Side-chain changes in a minibinder against an Aliiroseovarius globin

The target was a globin from Aliiroseovarius, possibly one domain of a larger protein. The site was a largely helical surface bearing both nonpolar and charged side chains.

Target sequence: MDHLTRAQCLHSLDLLVGQEDAFAHAFFPLLFARAPELRVLFGDNIDDPTQQVRVLYRMMMAFAGNDVTLIAGLRLIGFRLAMRGLGADQAELMANTLIGTLKRQLGNSWQSDFAFAWRIEKEDALDAMALGADLMAA

Starting 64-residue minibinder: MEELESSDEYDSLLKTFLKEVVEDVKEELREDDPGISDDVIDEIVEEVIDYLFELSDFFDFFFN

The two are predicted to dock like this:
């Protein structure tokens, strides 16, 4: 992911400041309605609203990042999916739900440059998660 | 060297995962900056490991 694409992803996240609770409370029920099997990634405390916000923030930074630290986090997510017998379909569903919820929460603040940047970041994030899943299979 | 308990297959897989991620991080850093010192690489690797443990607190990845 190039530096301009990452900057647009980070800009869209900066616009979410002050709306983190609403975003998390929209995201997790939608994710679990689409894929109940994904609950195993988040532990028993994910129904706590405070934990929803904290977990979401870390996920968004991992999906927006392209430095070695944030990409390592995406590999860990992919590794954990594989440990639970889940794979690329669940990773893509999670990414699509995240981006779709972000777009909805930003409403009129959503820009076409964000859509392009997040499409590119999603592809990079899915690739990183697939590498993490491959380490589980090795 | 202490022998790890074999009954915890996930601990063994996590150690293998961490080793592979660390080696990949080092390789990427050397490719991106061939003049990077080993001391700087070690510092970044420590930050990566710290981040992964912090992430586990939110996702319950290592100890669930």
């Amino acid at each position: 992911m190039d530096h301009l694409t990452r900057a647009q992803c980070l800009h869209s996240l900066d616009l979410l400041v002050g709306q983190e609770d609403a975003f998390a409370h929209a995201f997790f029920p939608l994710l679990f309605a689409r894929a109940p099997e994904l609950r195993v990634l988040f532990g028993d405390n994910i129904d706590d609203p405070t934990q929803q916000v904290r977990v979401l923030y870390r996920m968004m930074m991992a999906f927006a990042g392209n430095d070695v630290t944030l990409i390592a986090g995406l590999r860990l997510i992919g590794f954990r999916l594989a440990m639970r017998g889940l794979g690329a379909d669940q990773a893509e569903l999670m990414a699509n739900t995240l981006i779709g919820t972000l777009k909805r929460q930003l409403g009129n603040s959503w820009q076409s440059d964000f859509a392009f940047a997040w499409r590119i970041e999603k592809e990079d994030a899915l690739d990183a998660m697939a590498l993490g899943a491959d380490l589980m299979a090795a | 060297m202490e022998e790890l308990e074999s009954s915890d297959e996930y601990d063994s897989l996590l150690k293998t995962f961490l080793k592979e991620v660390v080696e990949d991080v080092k390789e990427e850093l050397r490719e991106d900056d061939p003049g990077i010192s080993d001391d700087v690489i070690d510092e970044i690797v420590e930050e990566v490991i710290d981040y992964l443990f912090e992430l586990s607190d939110f996702f319950d990845f290592f100890f669930n």

All structures and binding outcomes described here were computed rather than measured. Each step altered the best design so far, called the template. Target residues are labelled as such, and all others belong to the binder.

1. The starting design had no reliable pose, so the contacts of F61 and F63 in helix 2 were unknown. With F61→Y and F63→L, predicted association improved, and the variant became the template. A pose emerged, but Y61 only grazed target R84 and L63 made no stable contact, so direct contacts did not explain the gain.

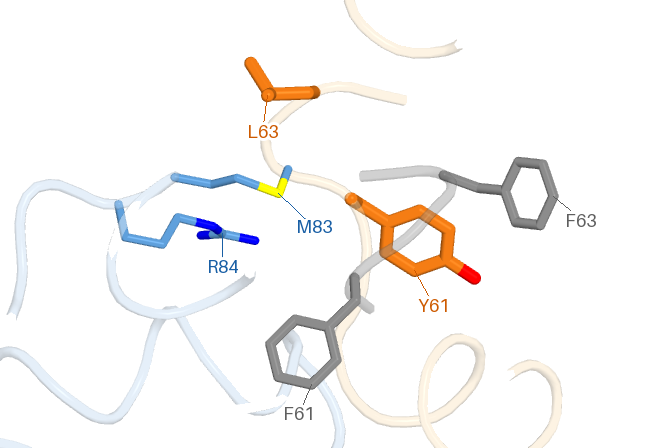
F61→Y and F63→L near target M83 and R84, with the old binder overlaid on the new pose (old side chains gray, new ones orange, target residues blue). Only one of the repeated predictions is pictured each time, with dashes for its possible hydrogen bonds; a bond that most other predictions lack is treated as absent in the text.

2. Y51→V shortened a helix 2 residue lying against target A62, T69 and G73, while L63→R charged one with no steady partner. Introducing both brought a large decline in predicted binding. The binder could no longer be placed reliably, possibly because valine could not cover the surface that the ring had spanned.

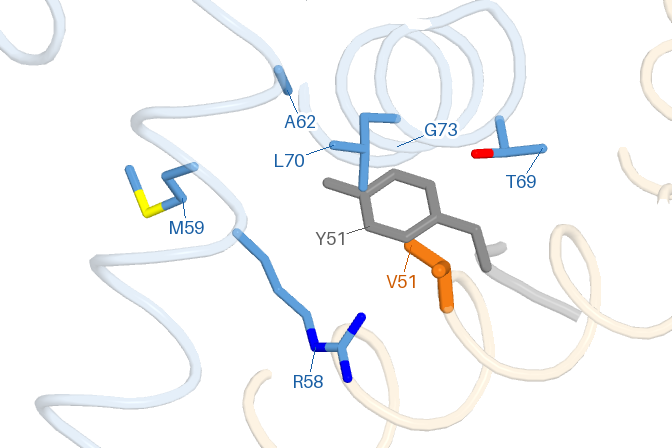
Y51→V beside target A62, T69 and G73.

3. F17→M replaced a helix 1 ring nestled among target R75, L76, F79 and L135. Applied alone, it yielded a looser predicted binder. No dependable pose remained, suggesting that this largely nonpolar patch suited a rigid aromatic ring better than a flexible chain.

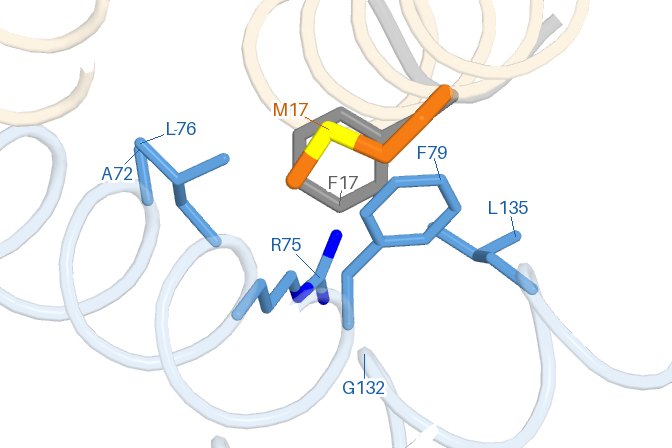
F17→M among target R75, L76, F79 and L135.

4. E20 in helix 1 rested on target L135, and E54 in helix 2 formed a salt bridge with target R58. With E20→A and E54→D, modelled association deteriorated. The pose became uncertain. The shorter aspartate may have reached the arginine poorly, although neither change was tested alone.

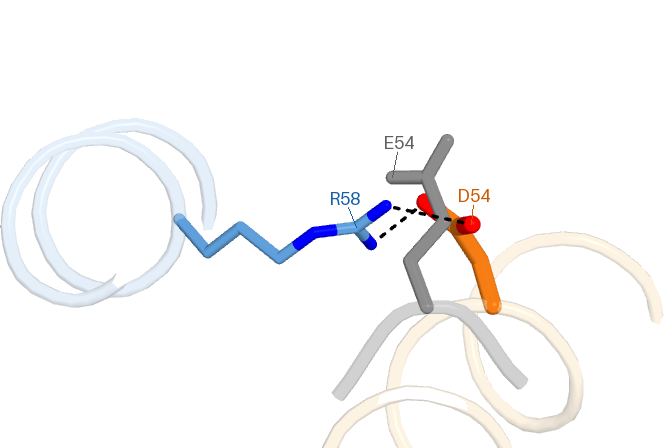
E54→D beside target R58.

5. L13→F enlarged a helix 1 residue touching target M136, and F62→I altered a helix 2 residue lacking stable contacts. The pair produced a steep fall in predicted binding. No clear pose was found. Crowding near target M136 was one possible cause, and the branched isoleucine another.

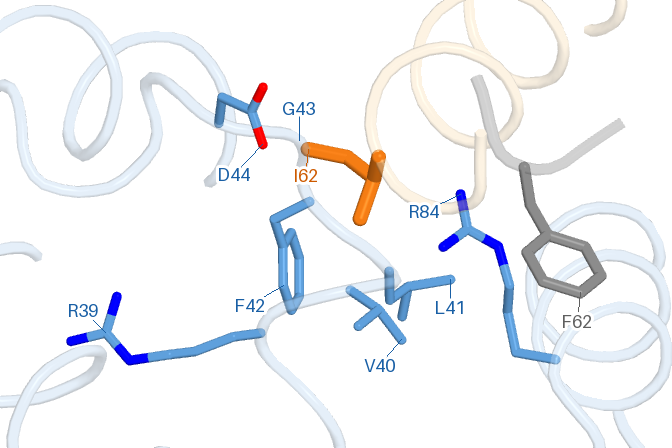
F62→I near target V40, L41 and F42, with the variant overlaid on the earlier pose.

6. E54→I removed the acid paired with target R58, and L55→A trimmed its neighbor, which lay against target G73 and L76. Together they yielded a weaker predicted binder. Its placement was unresolved, plausibly because both a charge pair and nonpolar bulk had gone.

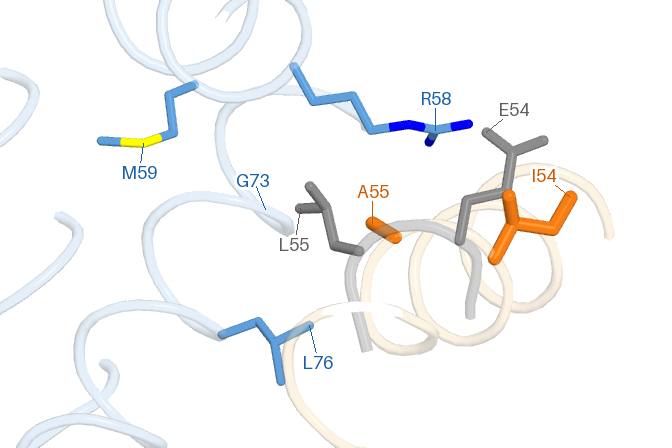
L55→A and E54→I near target R58, G73 and L76.

7. In helix 1, E20 touched target L135 and L29 brushed target V68, while F62 had no steady partner. With E20→Y, L29→V and F62→E, computed association worsened. The variant lacked a reliable pose, and the sparse original contacts offered no clear explanation.

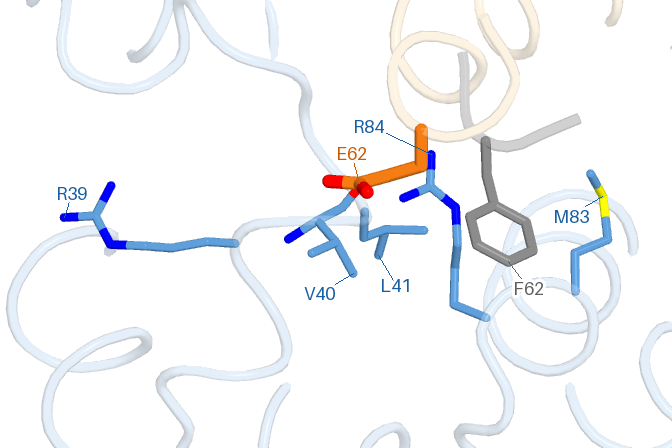
F62→E near target V40, L41 and R84, with the variant overlaid on the earlier pose.

8. F17→W enlarged the ring among target R75, L76, F79 and L135. Alongside it, D24→S removed a helix 1 acid paired with target R75, and D60→N neutralized one grazing target V40 and R84. Introducing all three sharply reduced predicted binding. No pose was well defined, perhaps owing to an oversized ring, lost charge pairing or both.

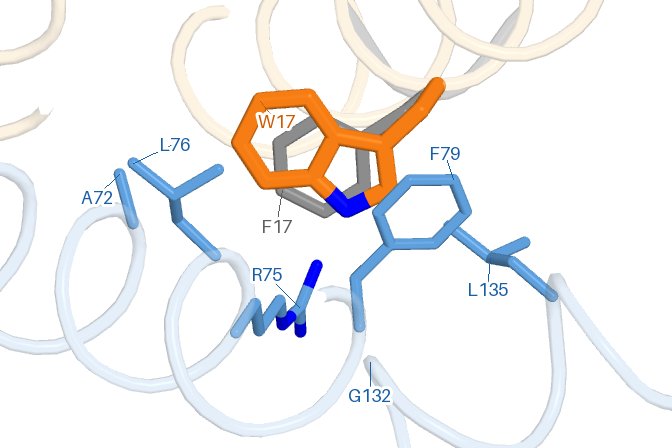
F17→W among target R75, L76, F79 and L135.

9. L14→F and E47→I altered residues skimming target F79 and N66, respectively, while F59→Y added a hydroxyl to a helix 2 ring against target L41, F42 and R80. The set yielded a looser predicted binder. The pose was uncertain, and the cost of burying a hydroxyl may have contributed.

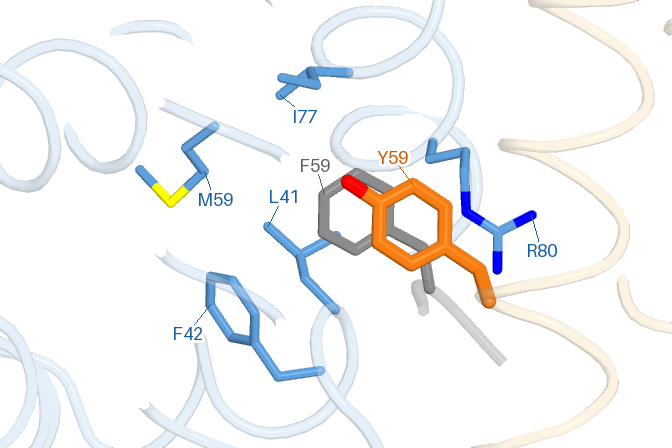
F59→Y among target L41, F42, I77 and R80.

10. V21 in helix 1 and L52 in helix 2 both met target A72, and L52 also reached target L76. With V21→I and L52→H, modelled association deteriorated greatly. The binder had no settled placement, possibly because polar histidine fitted poorly where both helices met a nonpolar surface.

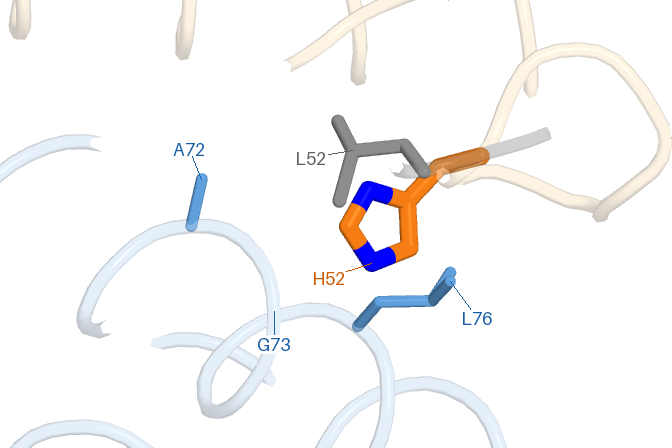
L52→H near target A72, G73 and L76, with the variant overlaid on the earlier pose.

11. V21→Y enlarged the residue against target A72, and F62→I again altered one without steady contacts. The result was a large drop in predicted binding. No reliable pose survived. Both failed replacements of V21 were bulkier, suggesting limited room, but neither was isolated.

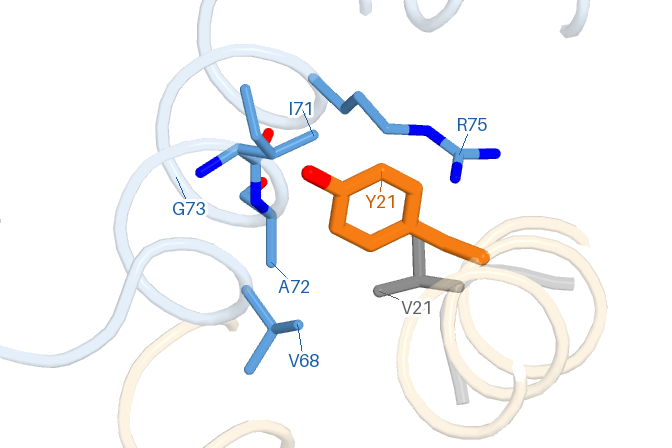
V21→Y near target V68, A72 and R75, with the variant overlaid on the earlier pose.

12. E20→K reversed the charge of the residue resting on target L135, and F62→L replaced the unengaged ring. These changes yielded a much tighter predicted binder, which became the template. K20 only grazed target R75, whereas L62 settled against target F42, Q51 and V55. Both L62 and Y61 gained backbone hydrogen bonds to target N45. Y51 exchanged target A62 for L70, L55 reached target R58, and F59 left target L41. Leucine may have anchored the helix end in a way that phenylalanine, isoleucine and glutamate did not, though its effect was never separated from other changes.

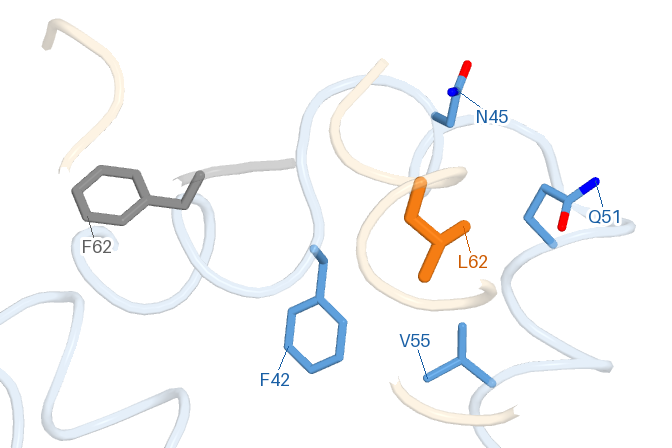
F62→L among target F42, N45, Q51 and V55, with the old binder overlaid on the new pose.

13. In the N-terminal loop, L4 brushed target M83 and R84 and E5 had no stable partner, while Y10 in helix 1 touched target M83. With L4→N, E5→Y and Y10→L, predicted association improved, and all three were kept. N4 made no steady contact, L10 retained target M83, and Y5 lay against target M83 and M136. F59 regained target L41, while V48, Y51 and L55 lost target T69, L70 and R58, respectively. Aromatic packing against methionines was a plausible contributor.

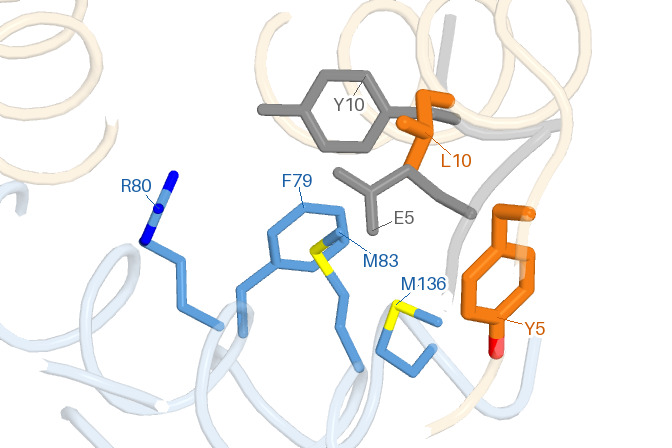
E5→Y and Y10→L near target M83 and M136.

14. E47→K reversed the charge of a helix 2 residue that now hydrogen-bonded to target N66 and touched target T69. F59→L shrank the residue among target L41, F42, I77 and R80. Introducing both caused a large decline in predicted binding. K47 disengaged and L59 kept only target R80. Although L63 gained target R84, L62 lost its hydrogen bond to target N45 and contact with target Q51, and Y5 left target M83. An underfilled pocket and the lost polar contact may both have mattered.

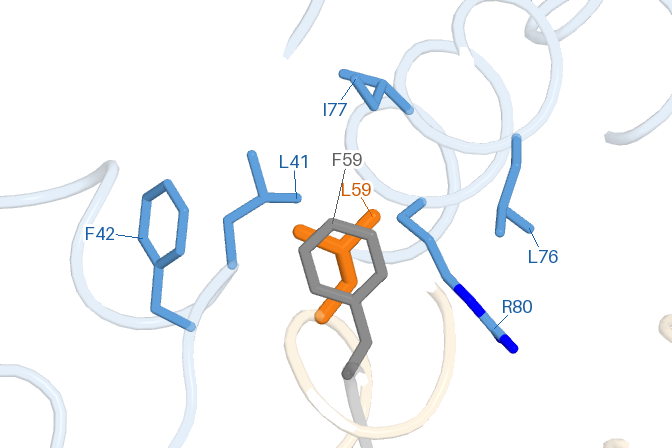
F59→L among target L41, F42, I77 and R80.

15. Y5→M replaced the ring against target M83 and M136, and Y61→Q altered a residue whose backbone bonded to target N45. The pair yielded a much looser predicted binder. M5 kept only target M136, but Q61 preserved the bond, and V48 and Y51 regained target T69 and L70, respectively. These modest shifts did not explain the size of the decline.

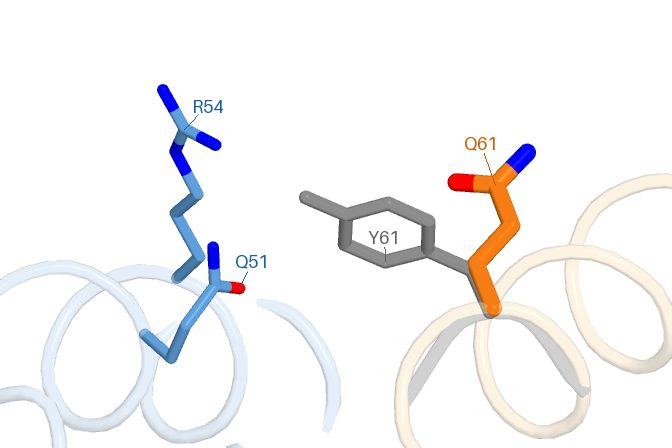
Y61→Q near target Q51 and R54.

16. S56 in helix 2 lay just within reach of target L76 and R80. With S56→N, computed association improved, giving a new template. N56 rested on target L76 and hydrogen-bonded to target R80. L13 gained target F79 and V21 gained target R75, while Y51 lost target G73. The longer amide probably bridged a gap that serine left open.

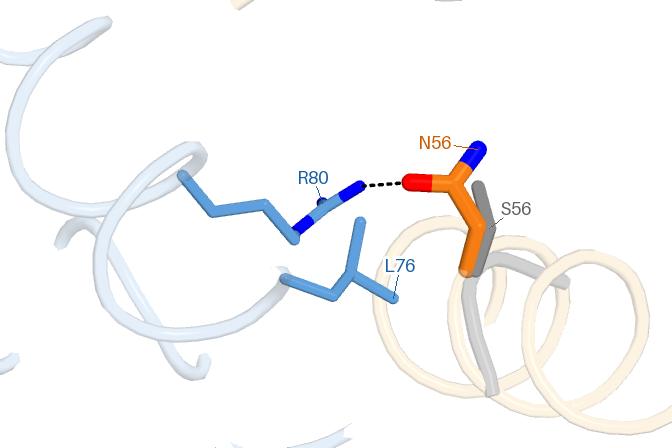
S56→N beside target L76 and R80.

17. F17→M again removed the ring among target R75, L76, F79 and L135. It came with V48→Q, at a helix 2 residue skimming target V68, T69 and A72, and L52→I, against target A72 and L76. Predicted binding fell steeply. The pose became unreliable, as in step 3, and the helix 2 changes may have compounded the loss of the ring.

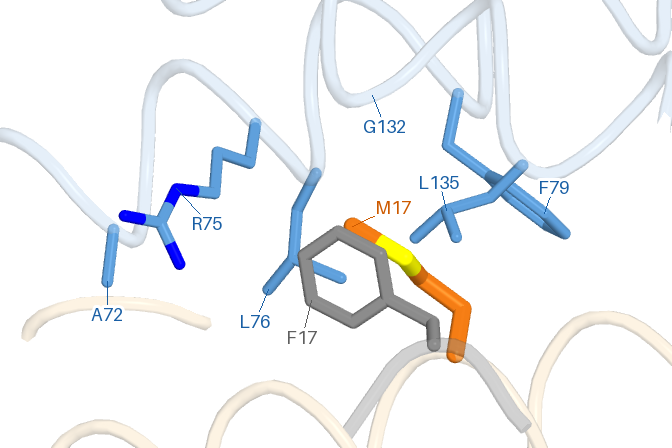
F17→M near target R75, L76, F79 and L135.

18. K20→H altered the helix 1 residue grazing target R75. It yielded a binder predicted to be about equivalent to the template and was not kept. H20 touched target L135 while V21 lost target R75, possibly an even trade.

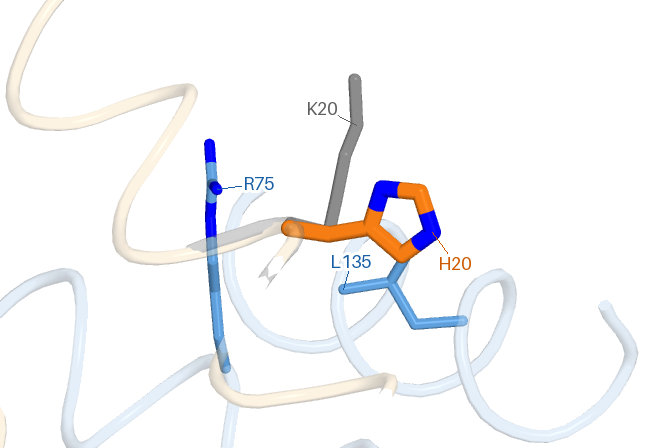
K20→H near target R75 and L135.

The best design came from step 16 and was predicted to bind far better than the start. It carried L4→N, E5→Y, Y10→L, E20→K, S56→N, F61→Y, F62→L and F63→L.

Final sequence: MEENYSSDELDSLLKTFLKKVVEDVKEELREDDPGISDDVIDEIVEEVIDYLFELNDFFDYLLN

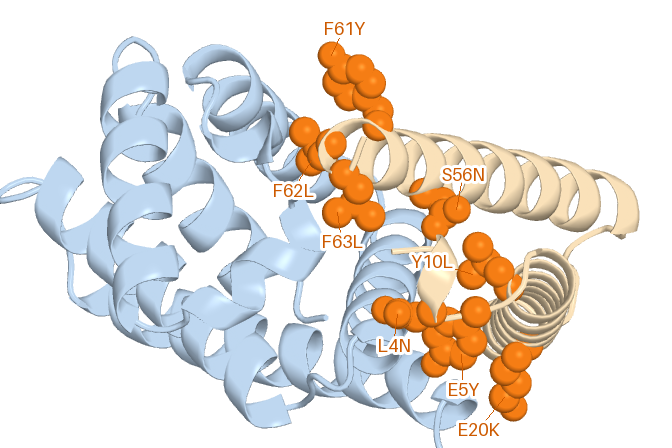
The final complex, with the target pale blue, the binder pale orange and side chains differing from the start as orange spheres.

The predictions favored a nonpolar face across both helices: F17 against target L76, F79 and L135, F59 against target L41, F42 and I77, and L52 and L55 around target L76. Compact V21 and aromatic Y51 and F58 extended that face. At its ends, the favored design placed Y5 on target M83 and M136, and L62 on target F42 and Q51, with the Y61 and L62 backbones bonded to target N45. Target arginines took polar partners: D24 for R75, E54 for R58, and N56 and D60 for R80.

The clearest evidence supported phenylalanine at binder position 17 and asparagine at 56, while position 20 accepted lysine or histidine. Less certainly, because changes came together, the predictions disfavored enlarging V21, shrinking Y51 or L55, replacing Y5, L52, F59 or Y61, and altering the acids D24, E47 and E54.